# Substitutions in a minibinder against a Lysobacter CheW-like domain

The starting design is a 76-residue helical minibinder directed at a CheW-like domain-containing protein from Lysobacter.

Target sequence: MSSPEIDIASPDARTPAAVPRIAFRPHRAMPWLVLPHGLAMQVLIDAHAVQVPNTRSWFRGVVSQRGNLIPVFDLAEWAGLPPERAERELIASINLGTHASACALVCSDTPTLTRLSTTADDDASPASEERAGTVPPALAPYLSRRQRGDIGPAHEFDILRWIAAAAAHVPASGH

Starting binder: SFPFFNVNPKNVRLLLKFIESSMEPDSSGQSEEEIEKIQEQIKKLKELLDSNDPKNEDEFRELFSEFLKDVLGDPL

Predicted complex (target, then binder):
């Protein structure tokens, strides 16, 4: 009894613990999306976007966070999904890095943490796909292949590439 | 102290970029002249931001305040 507990090592056989990732859902019909490493997300309490007249509906408007004006996007609507009938809009801001801009996204669920497997989720189970949500075709170029997470299947979302494409892309005019 | 201390220039650039790229004159009833005015305001605001010159801070703040009033109505 002269020693307290000694850390009994077989740690060299263990894989490193997965780093938690931030996951969010833009719409209840969509899968979980995962932010790239190093980005932060915050739920904006009691935030309401001020709409900009004569703009596309997926550009939901502007919010103020700590004195900064931040654009708000509805990613699901951009991808062609119908609006949800939520009583309150859930808005989460994303810091895009040092000296970088921030943006905000509409979410159907409170963002959460997940740990992702390093192997792709190639499970062909139809029941698993039925519960996983559906990737809209327009969004697919910005998503990784499906990965298994402890909250279910998820895709990493290349938000920076999406922002650049959405800012540069002029959708077809109203015809 | 930096001239844009209370304004993050990268957030302003992103906001301006999306307002400009999202304008939809045919669906809005907004006149082509009004959209051209807004686009000229955005161009000037970008020029002032790109100068990164503290002497332009007052001009930027005035123009940006006017722009927000024109686009959002009563500013935030």
């Amino acid at each position: 009894m002269s020693s307290p507990e000694i850390d009994i090592a077989s740690p060299d056989a263990r894989t490193p613990a997965a780093v938690p990732r931030i996951a969010f859902r833009p719409h209840r019909a969509m899968p979980w999306l995962v932010l790239p490493h190093g980005l932060a997300m915050q739920v904006l309490i009691d935030a309401h976007a001020v709409q900009v007249p004569n703009t596309r509906s997926w550009f939901r408007g502007v919010v103020s966070q700590r004195g900064n004006l931040i654009p708000v996007f509805d990613l699901a609507e951009w991808a062609g999904l119908p609006p949800e009938r939520a009583e309150r809009e859930l808005i989460a801001s994303i810091n895009l890095g040092t000296h970088a801009s921030a943006c905000a996204l509409v979410c159907s669920d409170t963002p959460t943490l997940t740990r992702l497997s390093t192997t792709a989720d190639d499970d062909a189970s139809p029941a698993s796909e039925e519960r996983a949500g559906t990737v809209p075709p327009a969004l697919a170029p910005y998503l990784s292949r499906r990965q298994r997470g402890d909250i279910g299947p998820a895709h990493e979302f290349d938000i920076l590439r999406w922002i650049a494409a959405a800012a540069a892309h002029v959708p077809a005019s109203g015809h | 102290s930096f001239p844009f201390f209370n304004v993050n220039p990268k957030n302003v650039r992103l906001l301006l970029k999306f307002i400009e790229s999202s304008m939809e004159p045919d669906s809005s009833g907004q006149s082509e002249e009004e959209i051209e005015k807004i686009q000229e305001q955005i161009k000037k605001l970008k020029e002032l931001l790109d100068s990164n010159d503290p002497k332009n801070e007052d001009e930027f703040r005035e123009l940006f305040s006017e722009f927000l009033k024109d686009v959002l109505g009563d500013p935030l």

Binder helix 1 lies across a largely hydrophobic surface, with Leu15 against target Val62 and Leu69, and Phe18 among target Trp58, Phe73, Ile163, Ala166 and Ala167. In the next loop, binder Glu24 forms a salt bridge with target Arg56. Helix 3 and the tail cover target Val50, Val52, Val62 and Leu69.

All structures and effects here come from computational prediction, so real binding may differ. Each design is compared with the parent, the best design up to that point.

## p.Asn8Gly/p.Glu24Asp

This pair is predicted to diminish binding and is dropped. Binder Gly8 gives up a faint contact with target Asn68 and Ala100. Asp24, shorter than glutamate, loses both the salt bridge to target Arg56 and a backbone hydrogen bond to target Asn54. Those losses seem likelier to matter, but neither substitution is tested alone.

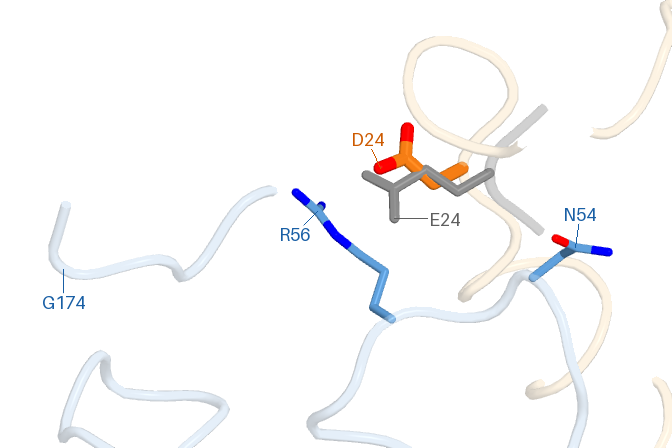
p.Glu24Asp near target Asn54 and Arg56, with the old side chain gray, the new one orange and target residues blue. In every panel, a dashed line is a polar contact in that particular model; the text follows the consensus of the predictions, so the two can differ.

## p.Met23Thr/p.Ser28Thr

Predicted binding is essentially unchanged, so the parent stays. Binder Thr23 rests on target Asn54, which methionine only grazes, while position 28 loses its own faint contact with that residue.

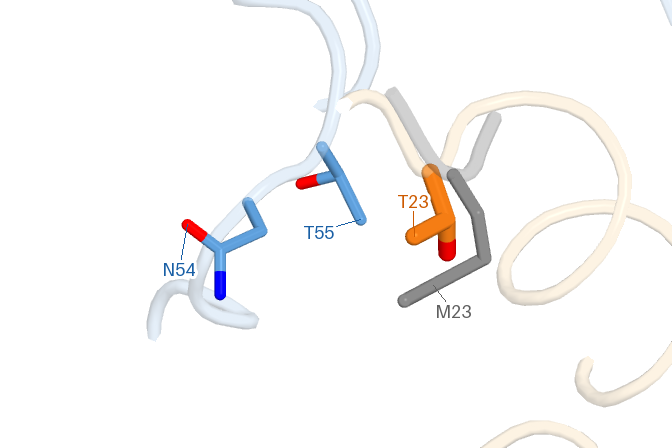
p.Met23Thr beside target Asn54 and Thr55.

## p.Phe18Ala

The calculation favors this substitution, making it the new parent. Binder Ala18 leaves target Trp58, Ile163, Ala166 and Ala167, keeps target Phe73, and now meets target Phe59 and Pro71. Binder Asn8 also gains a hydrogen bond to the target Ala100 backbone. Although a large ring can bury more surface, a methyl group may let this helix seat more closely.

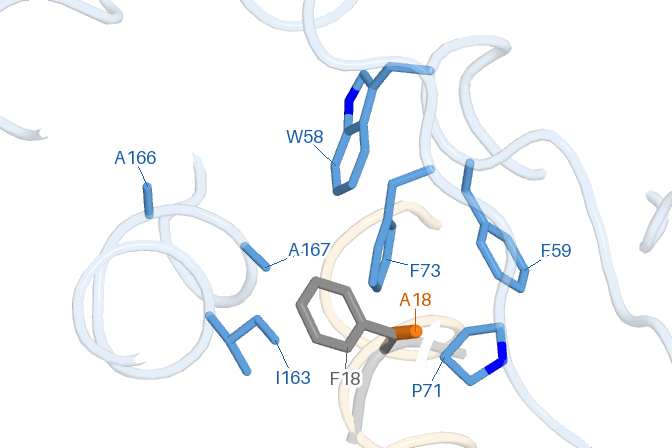
p.Phe18Ala among target Trp58, Phe59, Pro71, Phe73, Ile163, Ala166 and Ala167.

## p.Glu34Gln

The calculation shows no real preference, and the parent is kept. Either side chain on binder helix 2 hydrogen-bonds to target Asn54, suggesting that the charge is dispensable. Binder Ile19 loses a contact with target Val52 at no evident cost.

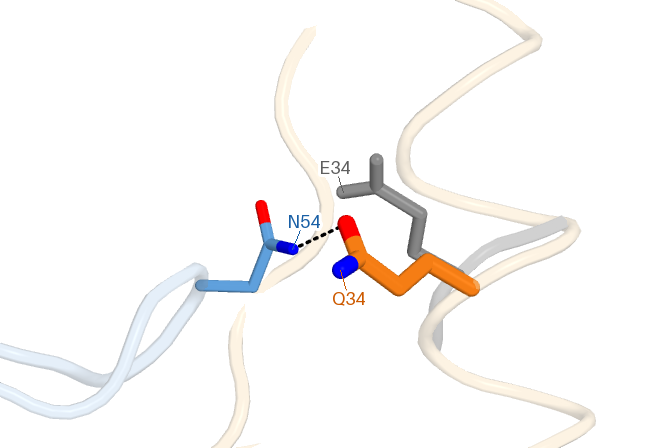
p.Glu34Gln next to target Asn54.

## p.Met23Pro/p.Phe64Leu

This design is strongly disfavored by the calculation and is discarded. In the parent, binder Met23 only brushes target Asn54 and Thr55, and Phe64 brushes target Leu69. The variant cannot be placed reliably on the target. Proline could distort the loop after helix 1, or leucine could unsettle helix 3.

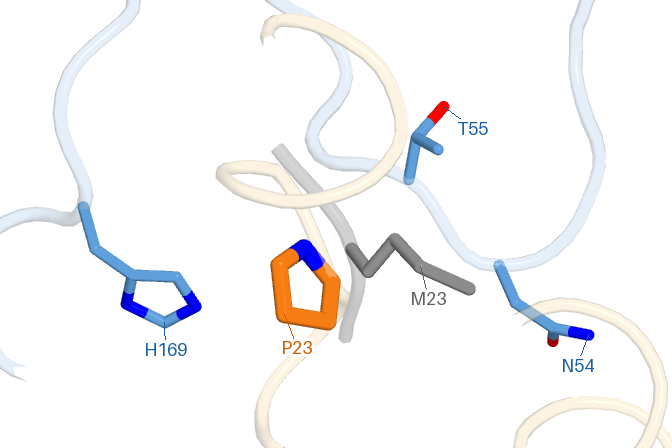
p.Met23Pro with target Asn54, Thr55 and His169.

## p.Ser21Ala/p.Ser22Thr

Together these are predicted to boost binding, and both are carried forward. Binder Ala21 stays against target Ala167. Thr22 retains the backbone hydrogen bond to target Arg56 and the contacts with target Trp58 and Phe59, and now also leans on that arginine. Binder Lys10 gains a hydrogen bond to the target His99 backbone. Alanine's helix preference and threonine's extra methyl could each contribute.

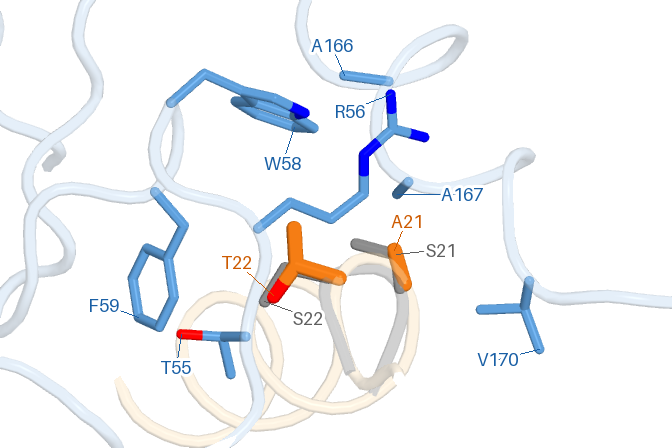
p.Ser21Ala/p.Ser22Thr facing target Arg56, Trp58, Phe59 and Ala167.

## p.Leu15Ser

A steep loss of binding is predicted, so leucine stays. Binder Ser15 still touches target Leu69 and hydrogen-bonds to its backbone, but no longer reaches target Val62. Binder Ala21 and Leu68 lose their target contacts too. A new hydrogen bond apparently cannot replace a leucine covering this hydrophobic patch.

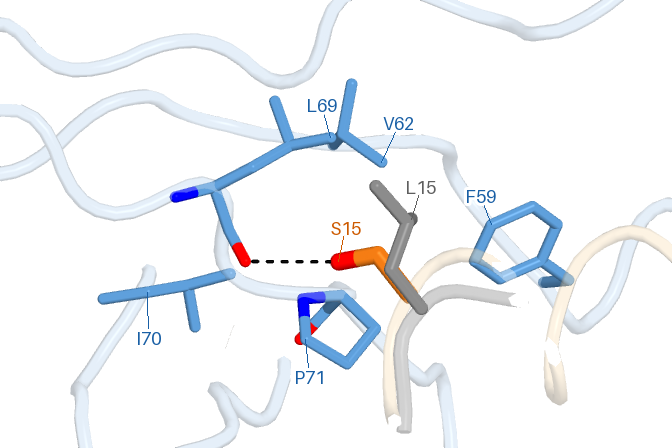
p.Leu15Ser over target Val62 and Leu69.

## p.Leu68Phe

The calculation disfavors this design, and it is set aside. Leucine and phenylalanine at this helix 3 position both lie against target Leu69. The contacts do not explain the difference.

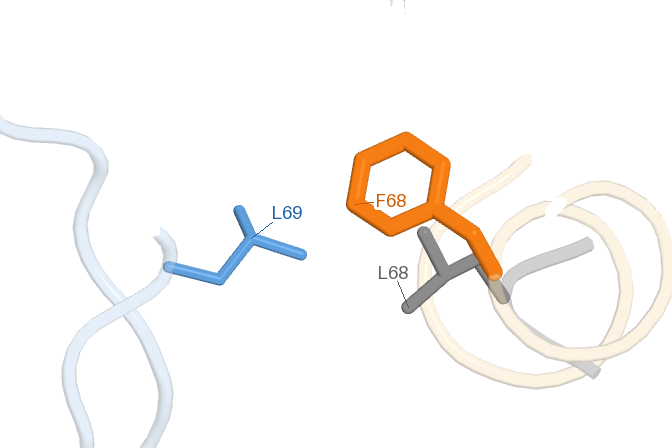
p.Leu68Phe against target Leu69.

## p.Met23Leu/p.Phe64Tyr

These substitutions are favored by the calculation and join the parent. Binder Leu23 skims target Asn54 and Thr55 much as methionine does, and Tyr64 touches target Leu69 more lightly than phenylalanine. Binder Ala18 regains contact with target Pro71, but Lys10 loses its hydrogen bond and Leu15 slips off target Leu69. These shifts offer no clear explanation, and neither substitution can be credited alone.

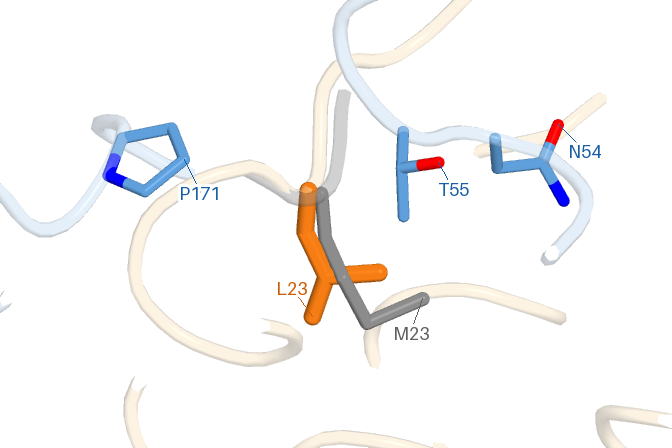
p.Met23Leu alongside target Asn54, Thr55 and Pro171.

## p.Ile19Phe

The substitution is predicted to diminish binding and is not kept. Binder Phe19 adds target Val52 to the existing contact with target Phe59, while neighboring Ala18 loses target Pro71. The bulky ring may prop helix 1 away from the surface.

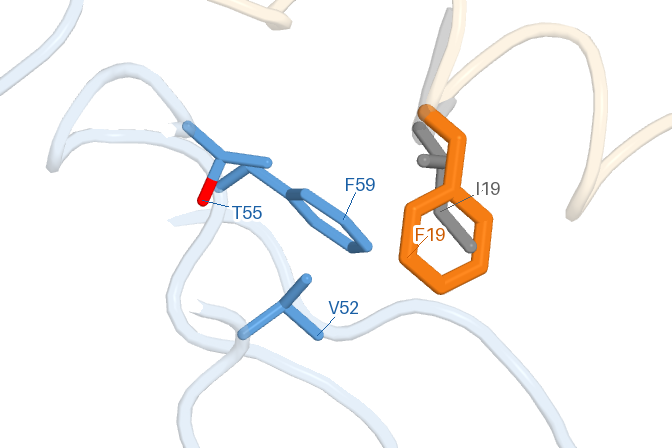
p.Ile19Phe with target Val52, Thr55 and Phe59.

## p.Asn8Met/p.Leu72Tyr

Predicted binding drops sharply, leaving the parent in place. Binder Met8 only grazes target Asn68, losing asparagine's light touches on target His99 and Ala100. Tyr72 extends beyond target Val50 and Val62 to Val52, and binder Ala18 again parts from target Pro71. Crowding by tyrosine is plausible, though removing the polar side chain at position 8 could also be responsible.

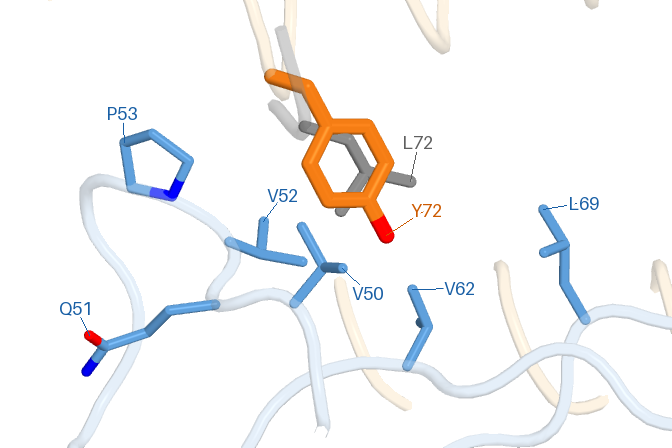
p.Leu72Tyr amid target Val50, Val52, Val62 and Leu69.

## p.Glu24Asp/p.Leu68Lys

The calculation disfavors the pair, which is dropped. Binder Asp24 keeps its backbone hydrogen bond to target Asn54 and still touches target Arg56, but the salt bridge is gone. Lys68 puts a charged residue against hydrophobic target Leu69. Either could outweigh the contacts gained by binder Leu15 with target Leu69 and by binder Ser28 with target Asn54.

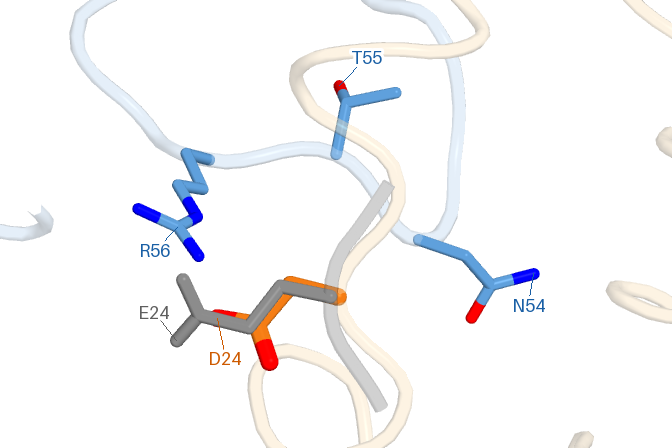
p.Glu24Asp near target Asn54, Thr55 and Arg56.

## p.Glu20Arg/p.Leu23Phe

This combination is predicted to diminish binding greatly and is abandoned. Binder position 20 has no lasting target contact with either charge. Phe23 settles on target Asn54 as binder Ile35 loses it, and binder Ala18 loses target Pro71. The ring may displace its neighbors, although the charge reversal could also disturb the binder.

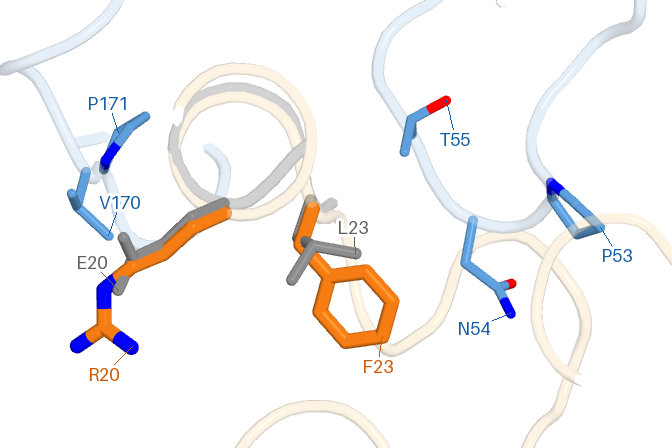
p.Glu20Arg/p.Leu23Phe with target Pro53, Asn54 and Thr55.

## p.Asn11Asp/p.Ala18Asn

The calculation strongly disfavors this design, so the parent stands. The binder adopts a different pose. Its residue 11 leaves target Ser101 and the Ala102 backbone for target Pro53, and residue 18 leaves target Phe59, Pro71 and Phe73 for target Val50. Aspartate lacks asparagine's hydrogen-bond-donating amide, and Asn18 brings polarity to a hydrophobic site, so either might undo the original fit.

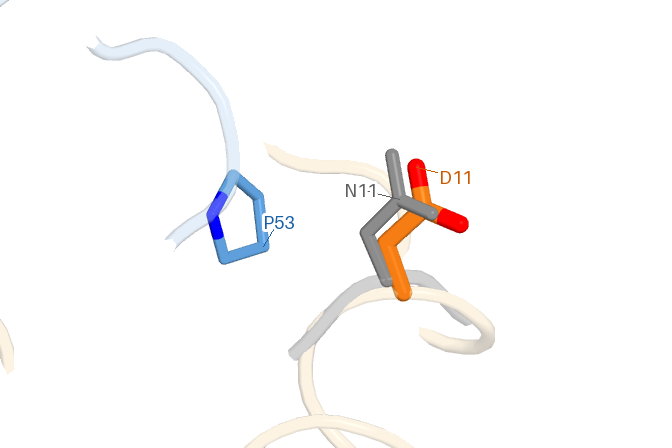
p.Asn11Asp near target Pro53, with the old binder laid onto the new pose.

## p.Asn11Gln

Glutamine is predicted to boost binding and enters the parent. Binder Gln11 keeps the contact with target Ser101 and the hydrogen bond to the target Ala102 backbone. It also nestles against target Asn68 and Ala102 and hydrogen-bonds to the target Leu69 backbone. Binder Leu15 and Leu76 regain contact with that leucine. The extra methylene probably lets the amide bridge the neighboring strands.

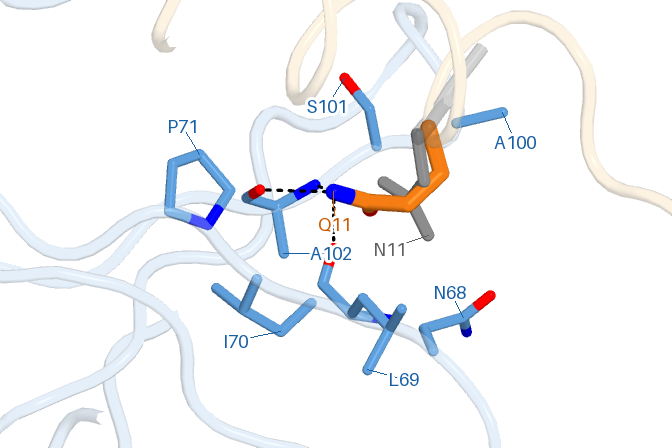
p.Asn11Gln among target Asn68, Leu69, Ser101 and Ala102.

## p.Ile35Val

Predicted binding holds about level, and isoleucine is retained. The smaller valine on binder helix 2 still reaches target Asn54, so the missing carbon seems unimportant, even though binder Leu76 loses target Leu69.

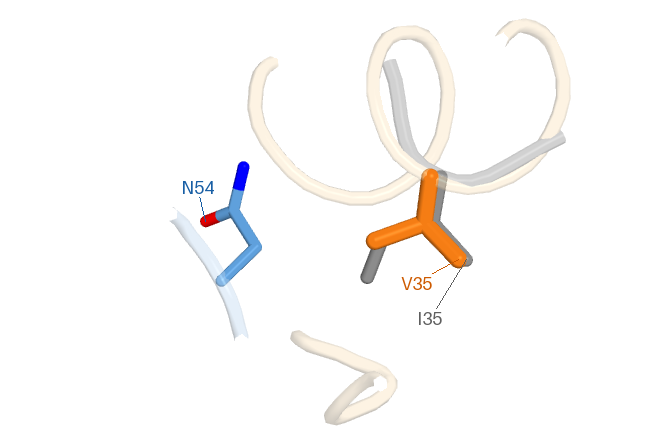
p.Ile35Val beside target Asn54.

## p.Val71Asn

The calculation rates this about equal to the parent, which stays. Binder Val71 rests on target Val52, whereas asparagine merely skims target Gln51, Val52 and Pro53. Binder Leu76 also loses target Val50. This part of helix 3 appears to tolerate a polar residue.

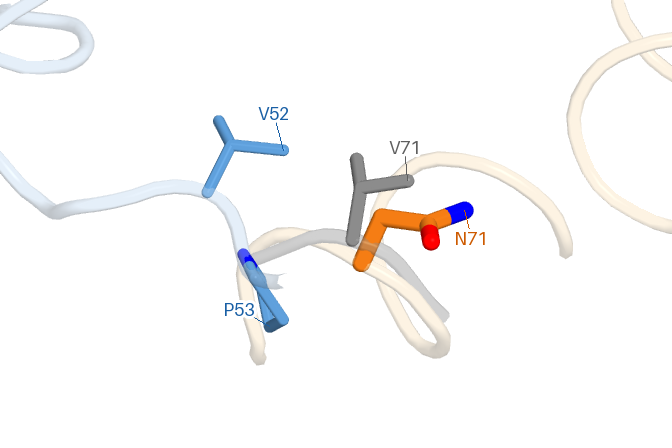
p.Val71Asn by target Val52 and Pro53.

## p.Ile19Val/p.Ile38Thr

No clear change in binding is predicted, and neither substitution is adopted. Binder Val19 keeps target Phe59 and adds target Val52, while position 38 remains off the interface. Binder Leu23 gains target Asn54, but Leu15, Lys17 and Leu76 lose target Val62, Ala167 and Val50, respectively. The gains and losses may cancel.

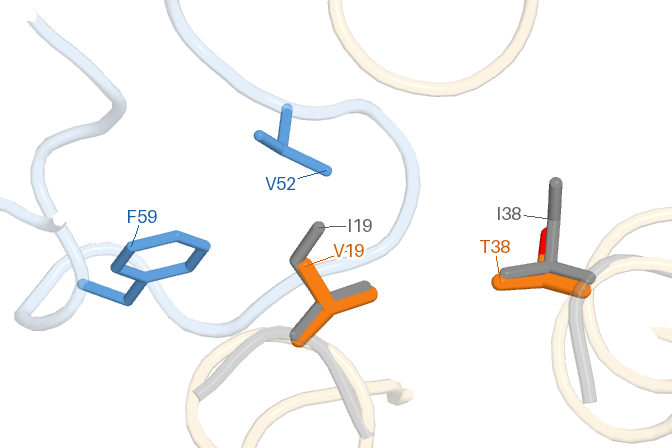
p.Ile19Val/p.Ile38Thr with target Val52 and Phe59.

## The final design and what the target wants

The best design carries p.Asn11Gln/p.Phe18Ala/p.Ser21Ala/p.Ser22Thr/p.Met23Leu/p.Phe64Tyr. The calculation favors it greatly over the start and models its interface with confidence.

Final binder: SFPFFNVNPKQVRLLLKAIEATLEPDSSGQSEEEIEKIQEQIKKLKELLDSNDPKNEDEFRELYSEFLKDVLGDPL

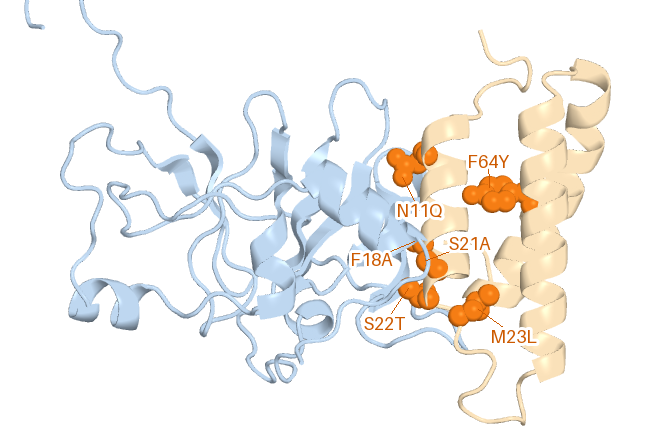
The final complex, with the target pale blue, the binder pale orange and side chains that differ from the start as orange spheres.

Helix 1 carries much of the modelled interface. The predictions favor glutamine at binder position 11, hydrogen-bonding to the target Leu69 and Ala102 backbones, and leucine at 15, covering target Val62 and Leu69. They favor small alanine at 18, over target Phe59, Pro71 and Phe73, and a branched aliphatic residue at 19. Binder Ala21 and Thr22 are favored as a pair, against target Ala167 and around target Arg56, Trp58 and Phe59. Leu23 and Tyr64 are likewise supported only together.

Glutamate at binder position 24 is the safer choice near target Asn54 and Arg56, although aspartate is never tested alone and the final model lacks the salt bridge. Binder leucines 68, 72 and 76 cover the patch formed by target Val50, Val62 and Leu69, while binder positions 34, 35 and 71 tolerate the replacements tried.

The predictions argue against serine at binder position 15 and phenylalanine at 18, 19 or 68. With less certainty, because they occur only in pairs, they also warn against Asp11, Asn18, Pro23, Phe23, Lys68 and Tyr72 in the binder. Overall, they favor compact hydrophobic side chains and well-placed hydrogen bonds to the target backbone over added bulk.